Minibinder swaps against a YigZ family protein

The target is a YigZ family protein from Mycoplasmatota, and the sequence used may be just one domain of it.

Target sequence: MQKSCCFDKQEYLFEVKESKFFVYSFYVENEEQIALYLSLIKQKENKAKHIVYAYRLLNNQTKFFESTEPKSSSGKKIRDVIFTHNLFNILIIIARYKSNAQLGLNLLTRSYYNAASLVVTNKNICDLKLENIYILEFDLINLNKYLETLKYHKENIYNKEILEKTAKLVVSLNNSYDYFKNKAKVIFYKSNILRLKIDK

Starting minibinder, 79 residues: MEKSIDEKLIQLGQAYIILQNNRDYGFLNKEQKKEMVETAKEGLKEIAKLKDEELDEEQKKFLKKMEKAFKKIVKELGQ

Folding the sequences together gives this model.
């Protein structure tokens, strides 16, 4: 199941041998949003020795960046977390401040992985559900029947408009499109992305 | 504790992105429209306060982009 962060933004601090890793996680849907967050964090953390990141979008666009850290020790580890947990529409940025104590390559690499993993702890991860939203138009006499049918199929009802002899609903048709396609006027409106809590 | 200028700018960017991700619903209900308008108005108030701060050119350009976007939301959904 494709997953993402439940929250639009998360921040964590990971420390090892007085090195500080400031971790940021953002929900993002496109490259413009990624660029915006990167610019804002680079400005906030402008004194950090290294700012590294990775992201993955639903269209499978993905990238990692390692600044001047050793190859495959930072951004690649962030990407590894994203892929291991099947995360999409997520940008993870880590700003590292060095201490006087040097980390060896193995500890540095593990530290980036462990810092990025803070994003996926606890109840912070949600399932992504894609839905298509439609406008349904139909004879008003059928309003109660169709509302009950939509509820039975667990569709989302976003809006309702009643006219003289007709009704319009803005709804998802993830499970009931075939039922409505020959009973109402069905107009595609847009695609939507929902973040659903993983519980129970 | 008072948030830094950088943290306030991040919050404005976050509000912009959240509103961008939700603005395309042609049939938003009245409560959803009200919430989006309130978020945009809060952003505009914060921008007005930030204009009194010493900002570099990149920060000024960012605020102008955010202000334009939030005013558009208030105009289109505040009726």
């Amino acid at each position: 199941m494709q997953k993402s962060c439940c929250f639009d933004k998360q921040e964590y601090l990971f420390e090892v041998k007085e090195s500080k890793f400031f971790v940021y996680s953002f929900y993002v849907e496109n490259e413009e949003q990624i660029a915006l967050y990167l610019s804002l964090i680079k400005q906030k953390e402008n004194k950090a020795k290294h700012i590294v990141y990775a992201y993955r979008l639903l269209n499978n666009q993905t990238k990692f960046f390692e600044s001047t850290e050793p190859k495959s020790s930072s951004g690649k580890k962030i990407r590894d977390v994203i892929f291991t947990h099947n995360l999409f529409n997520i940008l993870i940025i880590i700003a590292r401040y060095k201490s006087n104590a040097q980390l060896g390559l193995n500890l540095l690499t593990r530290s980036y992985y462990n810092a990025a993993s803070l994003v996926v702890t606890n109840k912070n991860i949600c399932d992504l559900k894609l839905e298509n939203i439609y406008i349904l138009e139909f004879d008003l006499i059928n309003l109660n029947k169709y509302l009950e049918t939509l509820k039975y199929h667990k569709e989302n009802i976003y809006n309702k408009e009643i006219l003289e002899k007709t009704a319009k609903l803005v709804v998802s048709l993830n499970n009931s499109y075939d039922y409505f396609k020959n009973k109402a006027k069905v107009i595609f409106y847009k695609s939507n992305i929902l973040r659903l809590k993983i519980d129970k | 504790m008072e948030k830094s200028i950088d943290e306030k700018l991040i919050q404005l960017g976050q509000a912009y992105i959240i509103l961008q991700n939700n603005r395309d619903y042609g049939f938003l209900n009245k409560e959803q429209k009200k919430e989006m308008v309130e978020t945009a108005k809060e952003g505009l108030k914060e921008i007005a306060k930030l204009k009194d701060e010493e900002l570099d050119e990149e920060q000024k350009k960012f605020l102008k982009k955010m202000e334009k976007a939030f005013k558009k939301i208030v105009k289109e959904l505040g009726q």

The site centres on a target helix where L36, Y37 and L40 offer a hydrophobic surface, with polar E32 and Q33 at one end and Q43 and K44 at the other. Helices 1 and 3 of the binder lie against it, while the loop after helix 1 reaches the target's strands around N159, V170 and K190. All structures and effects on binding are estimates from a structure prediction model, not measured results.

Each trial applies one or more swaps to the template, meaning the best design so far. Swap positions always refer to the binder.

Trial 1. The binder carrying Q to K at position 59 and K to V at position 65 is predicted to underperform the template by a wide margin. Both positions are in helix 3. Q59 rests against the target's Q43, whereas K59 only grazes its L40, and valine cannot keep the salt bridge from K65 to the target's E32. The pose also shifts: binder I10 picks up the target's F26 and Y37, but binder E7 and I10 both lose the target's K44. Losing salt bridges at both ends of the site may explain the drop, though neither swap can be singled out.

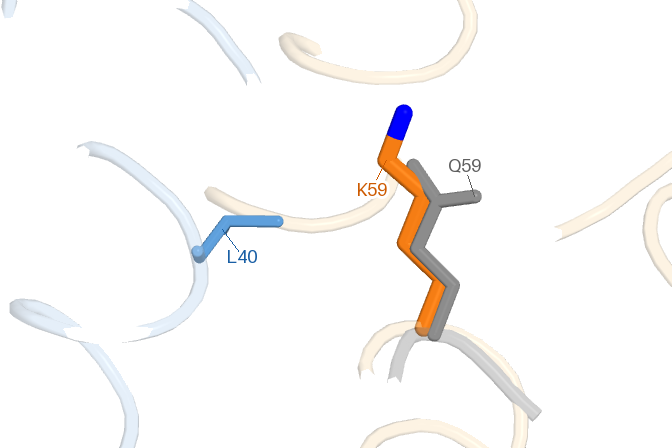
Q to K at position 59 beside target L40, with the old binder laid onto the new pose; in the close-ups the old side chain is gray, the new one orange and target residues blue. In every panel, a dashed line is a polar contact in that particular model; only those that persist from model to model count as bonds in the text.

Trial 2. Judged against the template, the variant with F to E at position 27 has a far looser predicted hold. F27, in the loop after helix 1, lies against the target's N159 and V170. With glutamate there, the binder cannot be placed with confidence. In this template the loop may depend on the ring's hydrophobic contact, but there is no reliable structure to check that against.

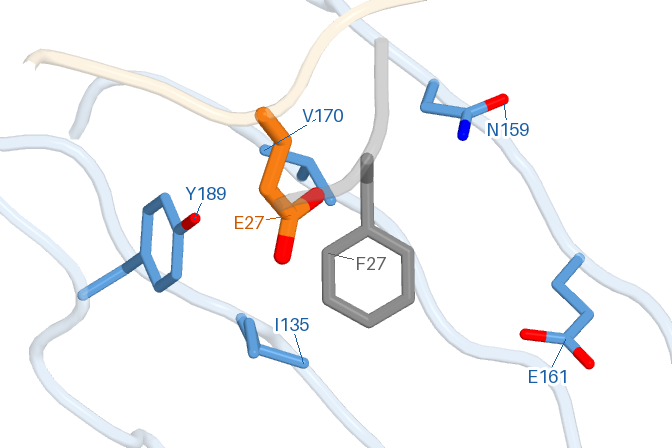
F to E at position 27, laid onto the earlier design's pose, with target I135, N159, E161, V170 and Y189.

Trial 3. All told, the variant with E to A at position 7 is predicted to bind much more weakly. E7, near the start of helix 1, forms a salt bridge with the target's K44. Alanine is short and uncharged, and makes no lasting contact. As this is the only swap, the charge pair looks like an important anchor for this end of the helix.

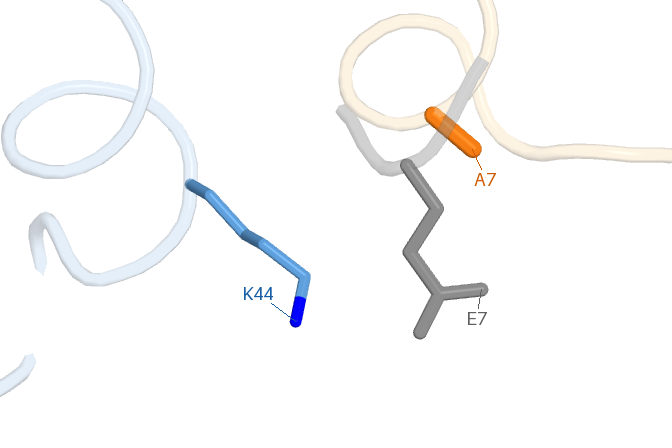
E to A at position 7, with target K44.

Trial 4. With Q to P at position 14 and F to Y at position 27, the binder falls far short of the template in predicted binding. In the template, Q14 leans on the target's K9 and F27 on its N159 and V170; the variant has no trustworthy pose. Proline in the middle of helix 1 breaks backbone hydrogen bonding, making it a plausible cause. Tyrosine adds only a hydroxyl to the ring, but its own effect cannot be separated out.

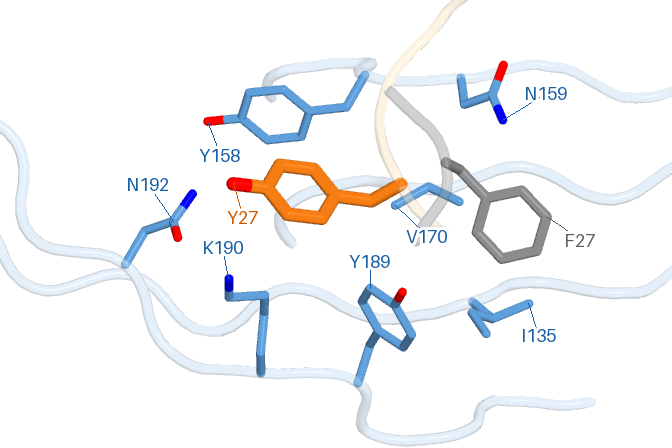
F to Y at position 27, with target I135, Y158, N159, V170, Y189, K190 and N192.

Trial 5. Next to the template, the variant with Y to R at position 16 has a much looser modelled grip. Y16, in helix 1, covers the target's L36, and with arginine the binding geometry becomes uncertain. A flexible, charged side chain is probably a poor substitute for an aromatic ring over leucine, even with the target's acidic E32 nearby.

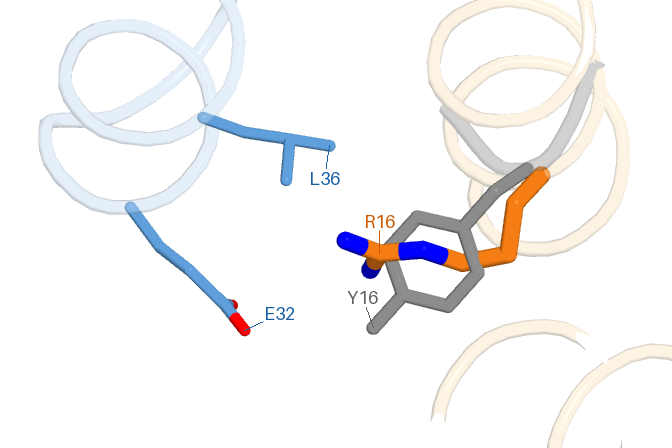
Y to R at position 16, laid onto the earlier design's pose, with target E32 and L36.

Trial 6. Overall, the variant with Q to N at position 20 is expected to bind more weakly. Q20, late in helix 1, hydrogen-bonds to the target's E32 and Q33. Asparagine has the same amide on a chain one carbon shorter, and it merely brushes E32. Binder I18 also loses touch with the target's D8. The position seems to need reach as well as the right polar group.

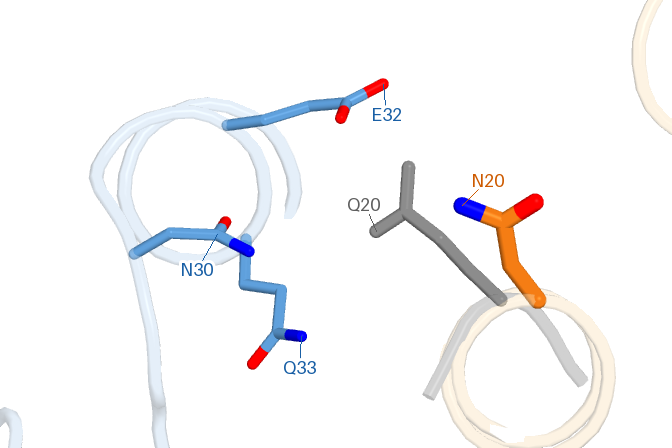
Q to N at position 20, with target N30, E32 and Q33.

Trial 7. The binder carrying G to A at position 13 is predicted to outperform the template. G13, in the middle of helix 1, faces the target's L36 and L40 but hardly reaches them. The added methyl group settles against L36, and binder I10 gains contact with L40. Alanine probably fills a small hydrophobic gap, and it also favors a helix more than glycine does. This variant becomes the template.

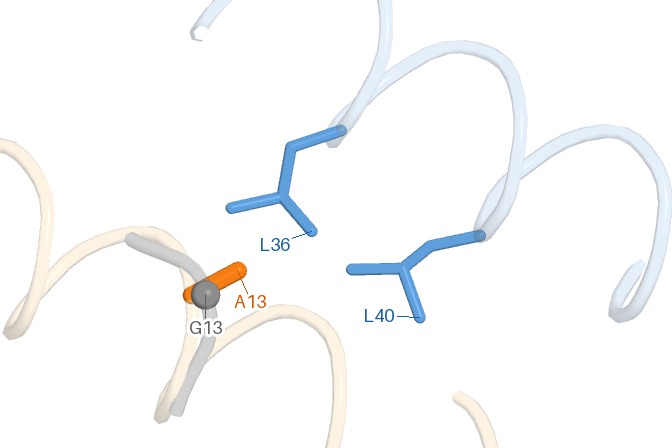
G to A at position 13, with target L36 and L40.

Trial 8. Judged against the new template, the variant with F to L at position 27 has a predicted hold that is neither firmer nor looser. F27 now sits against the target's Y158 and V170. Leucine keeps Y158 and exchanges V170 for I133, Y189 and K190, while binder D24 gains a salt bridge to K190. An aromatic ring is apparently not essential here, although the new contacts bring no net gain. The template keeps F27.

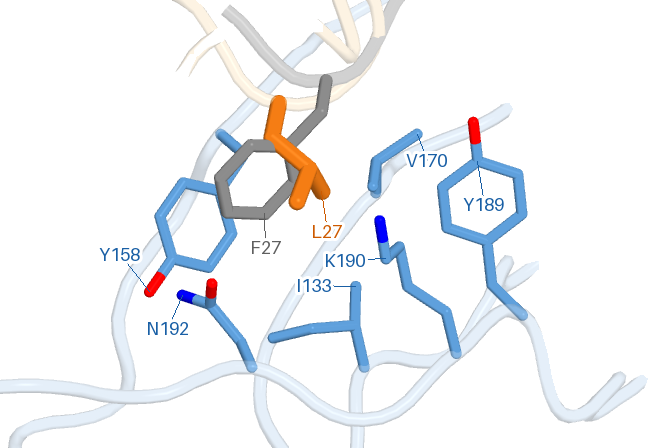
F to L at position 27, with target I133, Y158, V170, Y189, K190 and N192.

Trial 9. All told, the variant with I to V at position 17 and F to E at position 27 is predicted to bind more strongly. In helix 1, the smaller V17 keeps the target's Q33 and Y37 but gives up L36, and binder Y16 gains a hydrogen bond to the target's E32. In the loop, E27 leaves the target's Y158 and V170 to lie along I135 and Y189. It forms a salt bridge with K168, and backbone hydrogen bonds link it to N159 and Y189.

The same glutamate was predicted to be very costly in trial 2, so its effect appears to depend on its surroundings. A13, V17 or both may seat helix 1 so that the loop can make these polar contacts. Neither swap is tested alone on this template, so the credit goes to the pair, and both are carried forward.

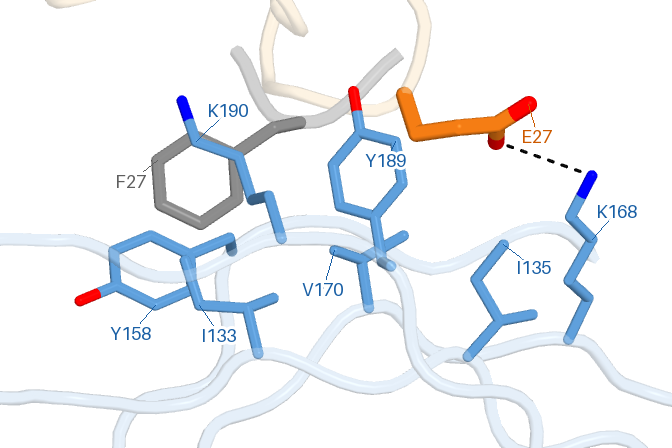
F to E at position 27, with target I133, I135, Y158, K168, V170, Y189 and K190.

Trial 10. With F to D at position 62, the binder matches the template in predicted binding. F62, in helix 3, rests on the target's L36 and L40. Aspartate still touches both and hydrogen-bonds to the target's S39, as does binder E58. Meanwhile, binder E27 gains the target's V170 but comes close to the like-charged E161. The new polar contacts may offset the lost hydrophobic bulk. The swap is not kept.

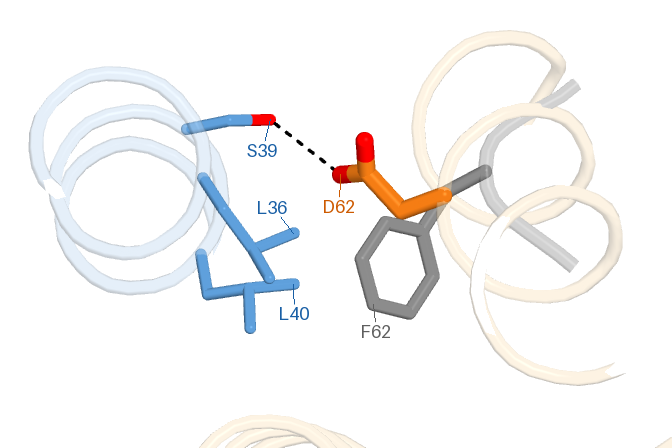
F to D at position 62, with target L36, S39 and L40.

Trial 11. Compared with the template, the variant with Q to E at position 11 and D to P at position 24 has a looser computed hold. Position 11, in helix 1, has no persistent target contact with either residue. In the loop, D24 has a backbone hydrogen bond to the target's Y189 and lies against K190; proline keeps only the K190 contact. The lost bond is the visible suspect, but this trial cannot rule out an effect of the added charge at position 11.

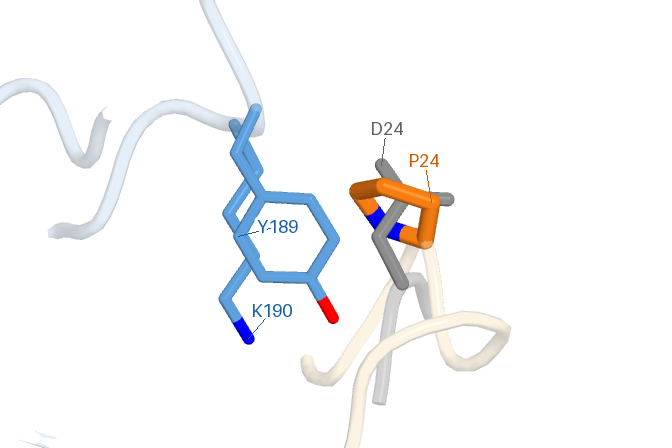
D to P at position 24, with target Y189 and K190.

Trial 12. On balance, the variant with N to S at position 29 and F to D at position 62 is expected to bind no differently. Loop residue N29 only skims the target's Y158, and serine does little more with Y158 and N159. D62 again touches the target's L36 and L40 and bonds to S39, while binder E7 ends up near the target's like-charged E11. Since D62 alone was neutral, serine seems to matter little at this fringe position. The template stands.

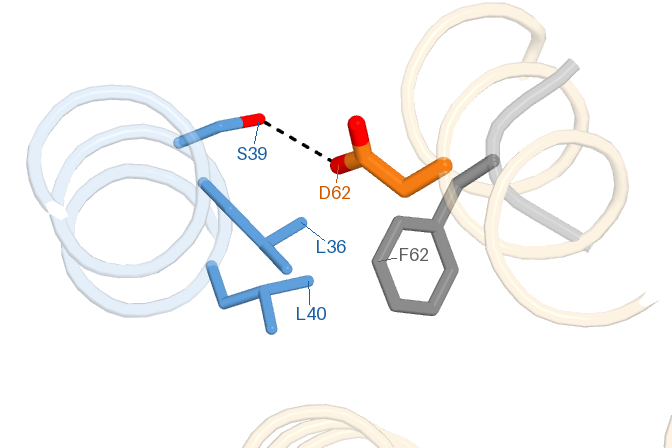
F to D at position 62, with target L36, S39 and L40.

Trial 13. The binder carrying I to L at position 10 is predicted to be on a par with the template. I10, in helix 1, nestles against the target's K9, F26 and L40. Leucine keeps these and also reaches Y37 and I41, while binder Y25 and L28 pick up the target's N192 and V170. The extra contacts bring no advantage, perhaps because isoleucine already fills this hydrophobic spot adequately. I10 stays.

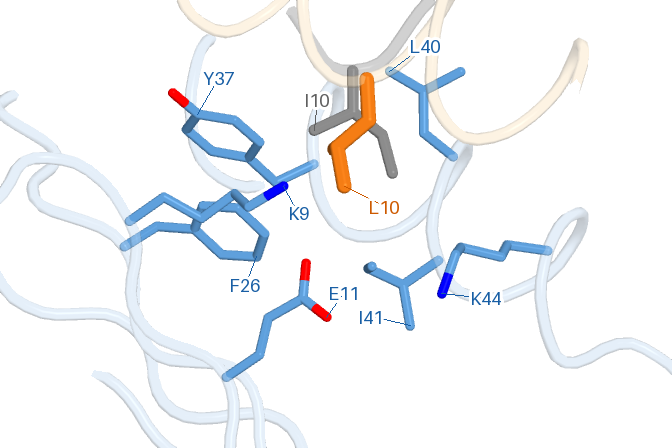
I to L at position 10, with target K9, E11, F26, Y37, L40, I41 and K44.

Trial 14. Set against the template, the variant with I to L at position 10 and F to D at position 62 has an essentially unchanged predicted hold. L10 keeps the target's F26 and L40, loses K9 and adds I41 and K44. D62 remains against L36 and L40, and both it and binder E58 hydrogen-bond to the target's S39. These swaps are neutral together as they are apart, and neither is adopted.

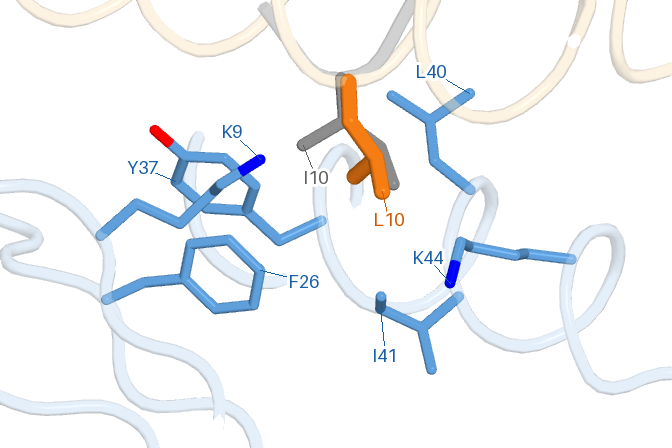
I to L at position 10, with target K9, F26, Y37, L40, I41 and K44.

Trial 15. All told, the variant with R to E at position 23 is predicted to bind more weakly. Neither residue makes a stable target contact from this loop position, so the contacts do not explain the result. Reversing the charge next to binder D24 and near E27 might disturb the loop's shape, but that is conjecture.

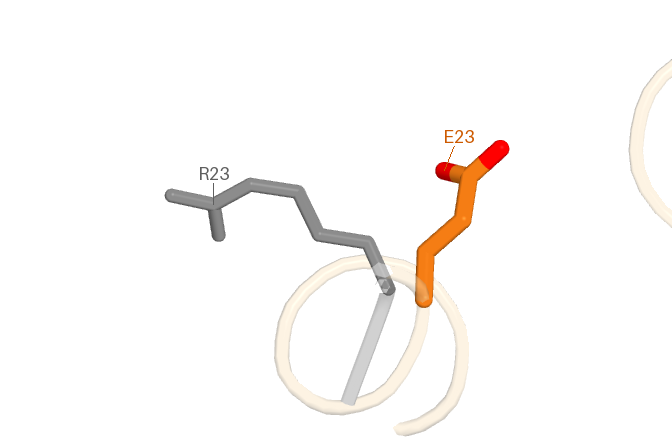
R to E at position 23, with no target residue close enough to be drawn.

Trial 16. With D to P at position 24 alone, the binder is predicted to underperform the template. D24's backbone hydrogen bond to the target's Y189 and its contact with K190 give way to a faint touch on Y189. Proline has no backbone NH and restricts the loop's shape, either of which could cost that bond. This swap alone could account for the drop in trial 11.

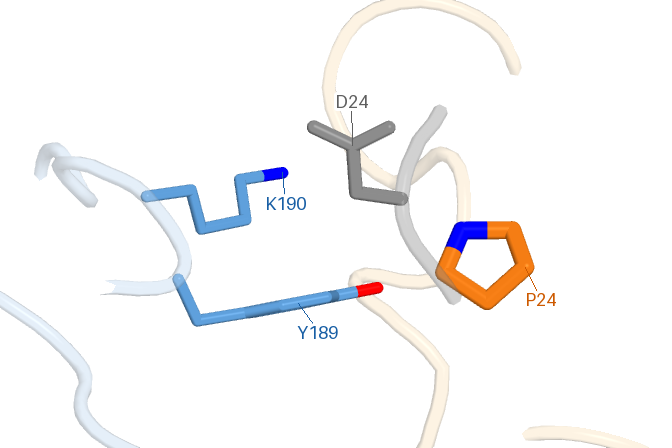
D to P at position 24, with target Y189 and K190.

The best design overall comes from trial 9 and carries G to A at position 13, I to V at position 17 and F to E at position 27. It is predicted to bind far better than the starting design, and its interface is modelled with confidence.

Final sequence: MEKSIDEKLIQLAQAYVILQNNRDYGELNKEQKKEMVETAKEGLKEIAKLKDEELDEEQKKFLKKMEKAFKKIVKELGQ

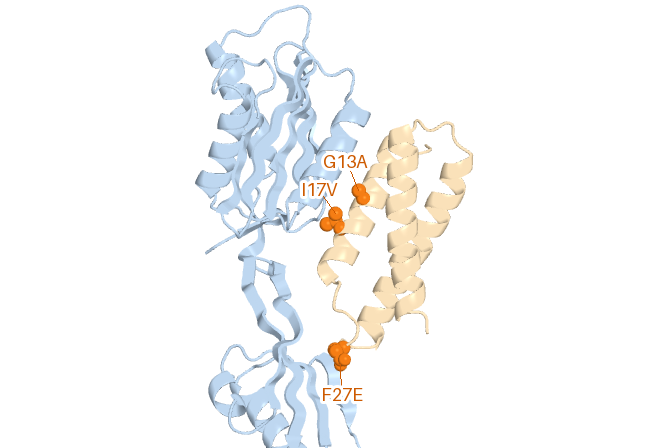
The whole final complex, with the target pale blue, the binder pale orange and the side chains that differ from the start as orange spheres.

Against this target, the predictions favor a binder whose helix 1 combines a hydrophobic middle with polar anchors at its ends. The middle suits isoleucine or leucine at position 10, alanine at 13 and tyrosine at 16, facing the target's F26, L36, Y37 and L40. The anchors are an acidic residue at 7 for the target's K44 and a glutamine at 20, long enough to reach its N30, E32 and Q33.

In the loop, the predictions favor keeping R23 and D24, with backbone hydrogen bonds from D24, G26 and E27 to the target's Y189. Glutamate at 27 pairs with the target's K168, but is favored only in the company of A13 and V17. In helix 3, position 62 accepts phenylalanine or aspartate, while Q59 and K65, changed only as a pair, are best left facing the target's Q43 and E32.

The changes to avoid, as modelled, are shortening the polar anchors, putting arginine at 16, reversing the charge at 23, and placing proline at 24 or, probably, within helix 1.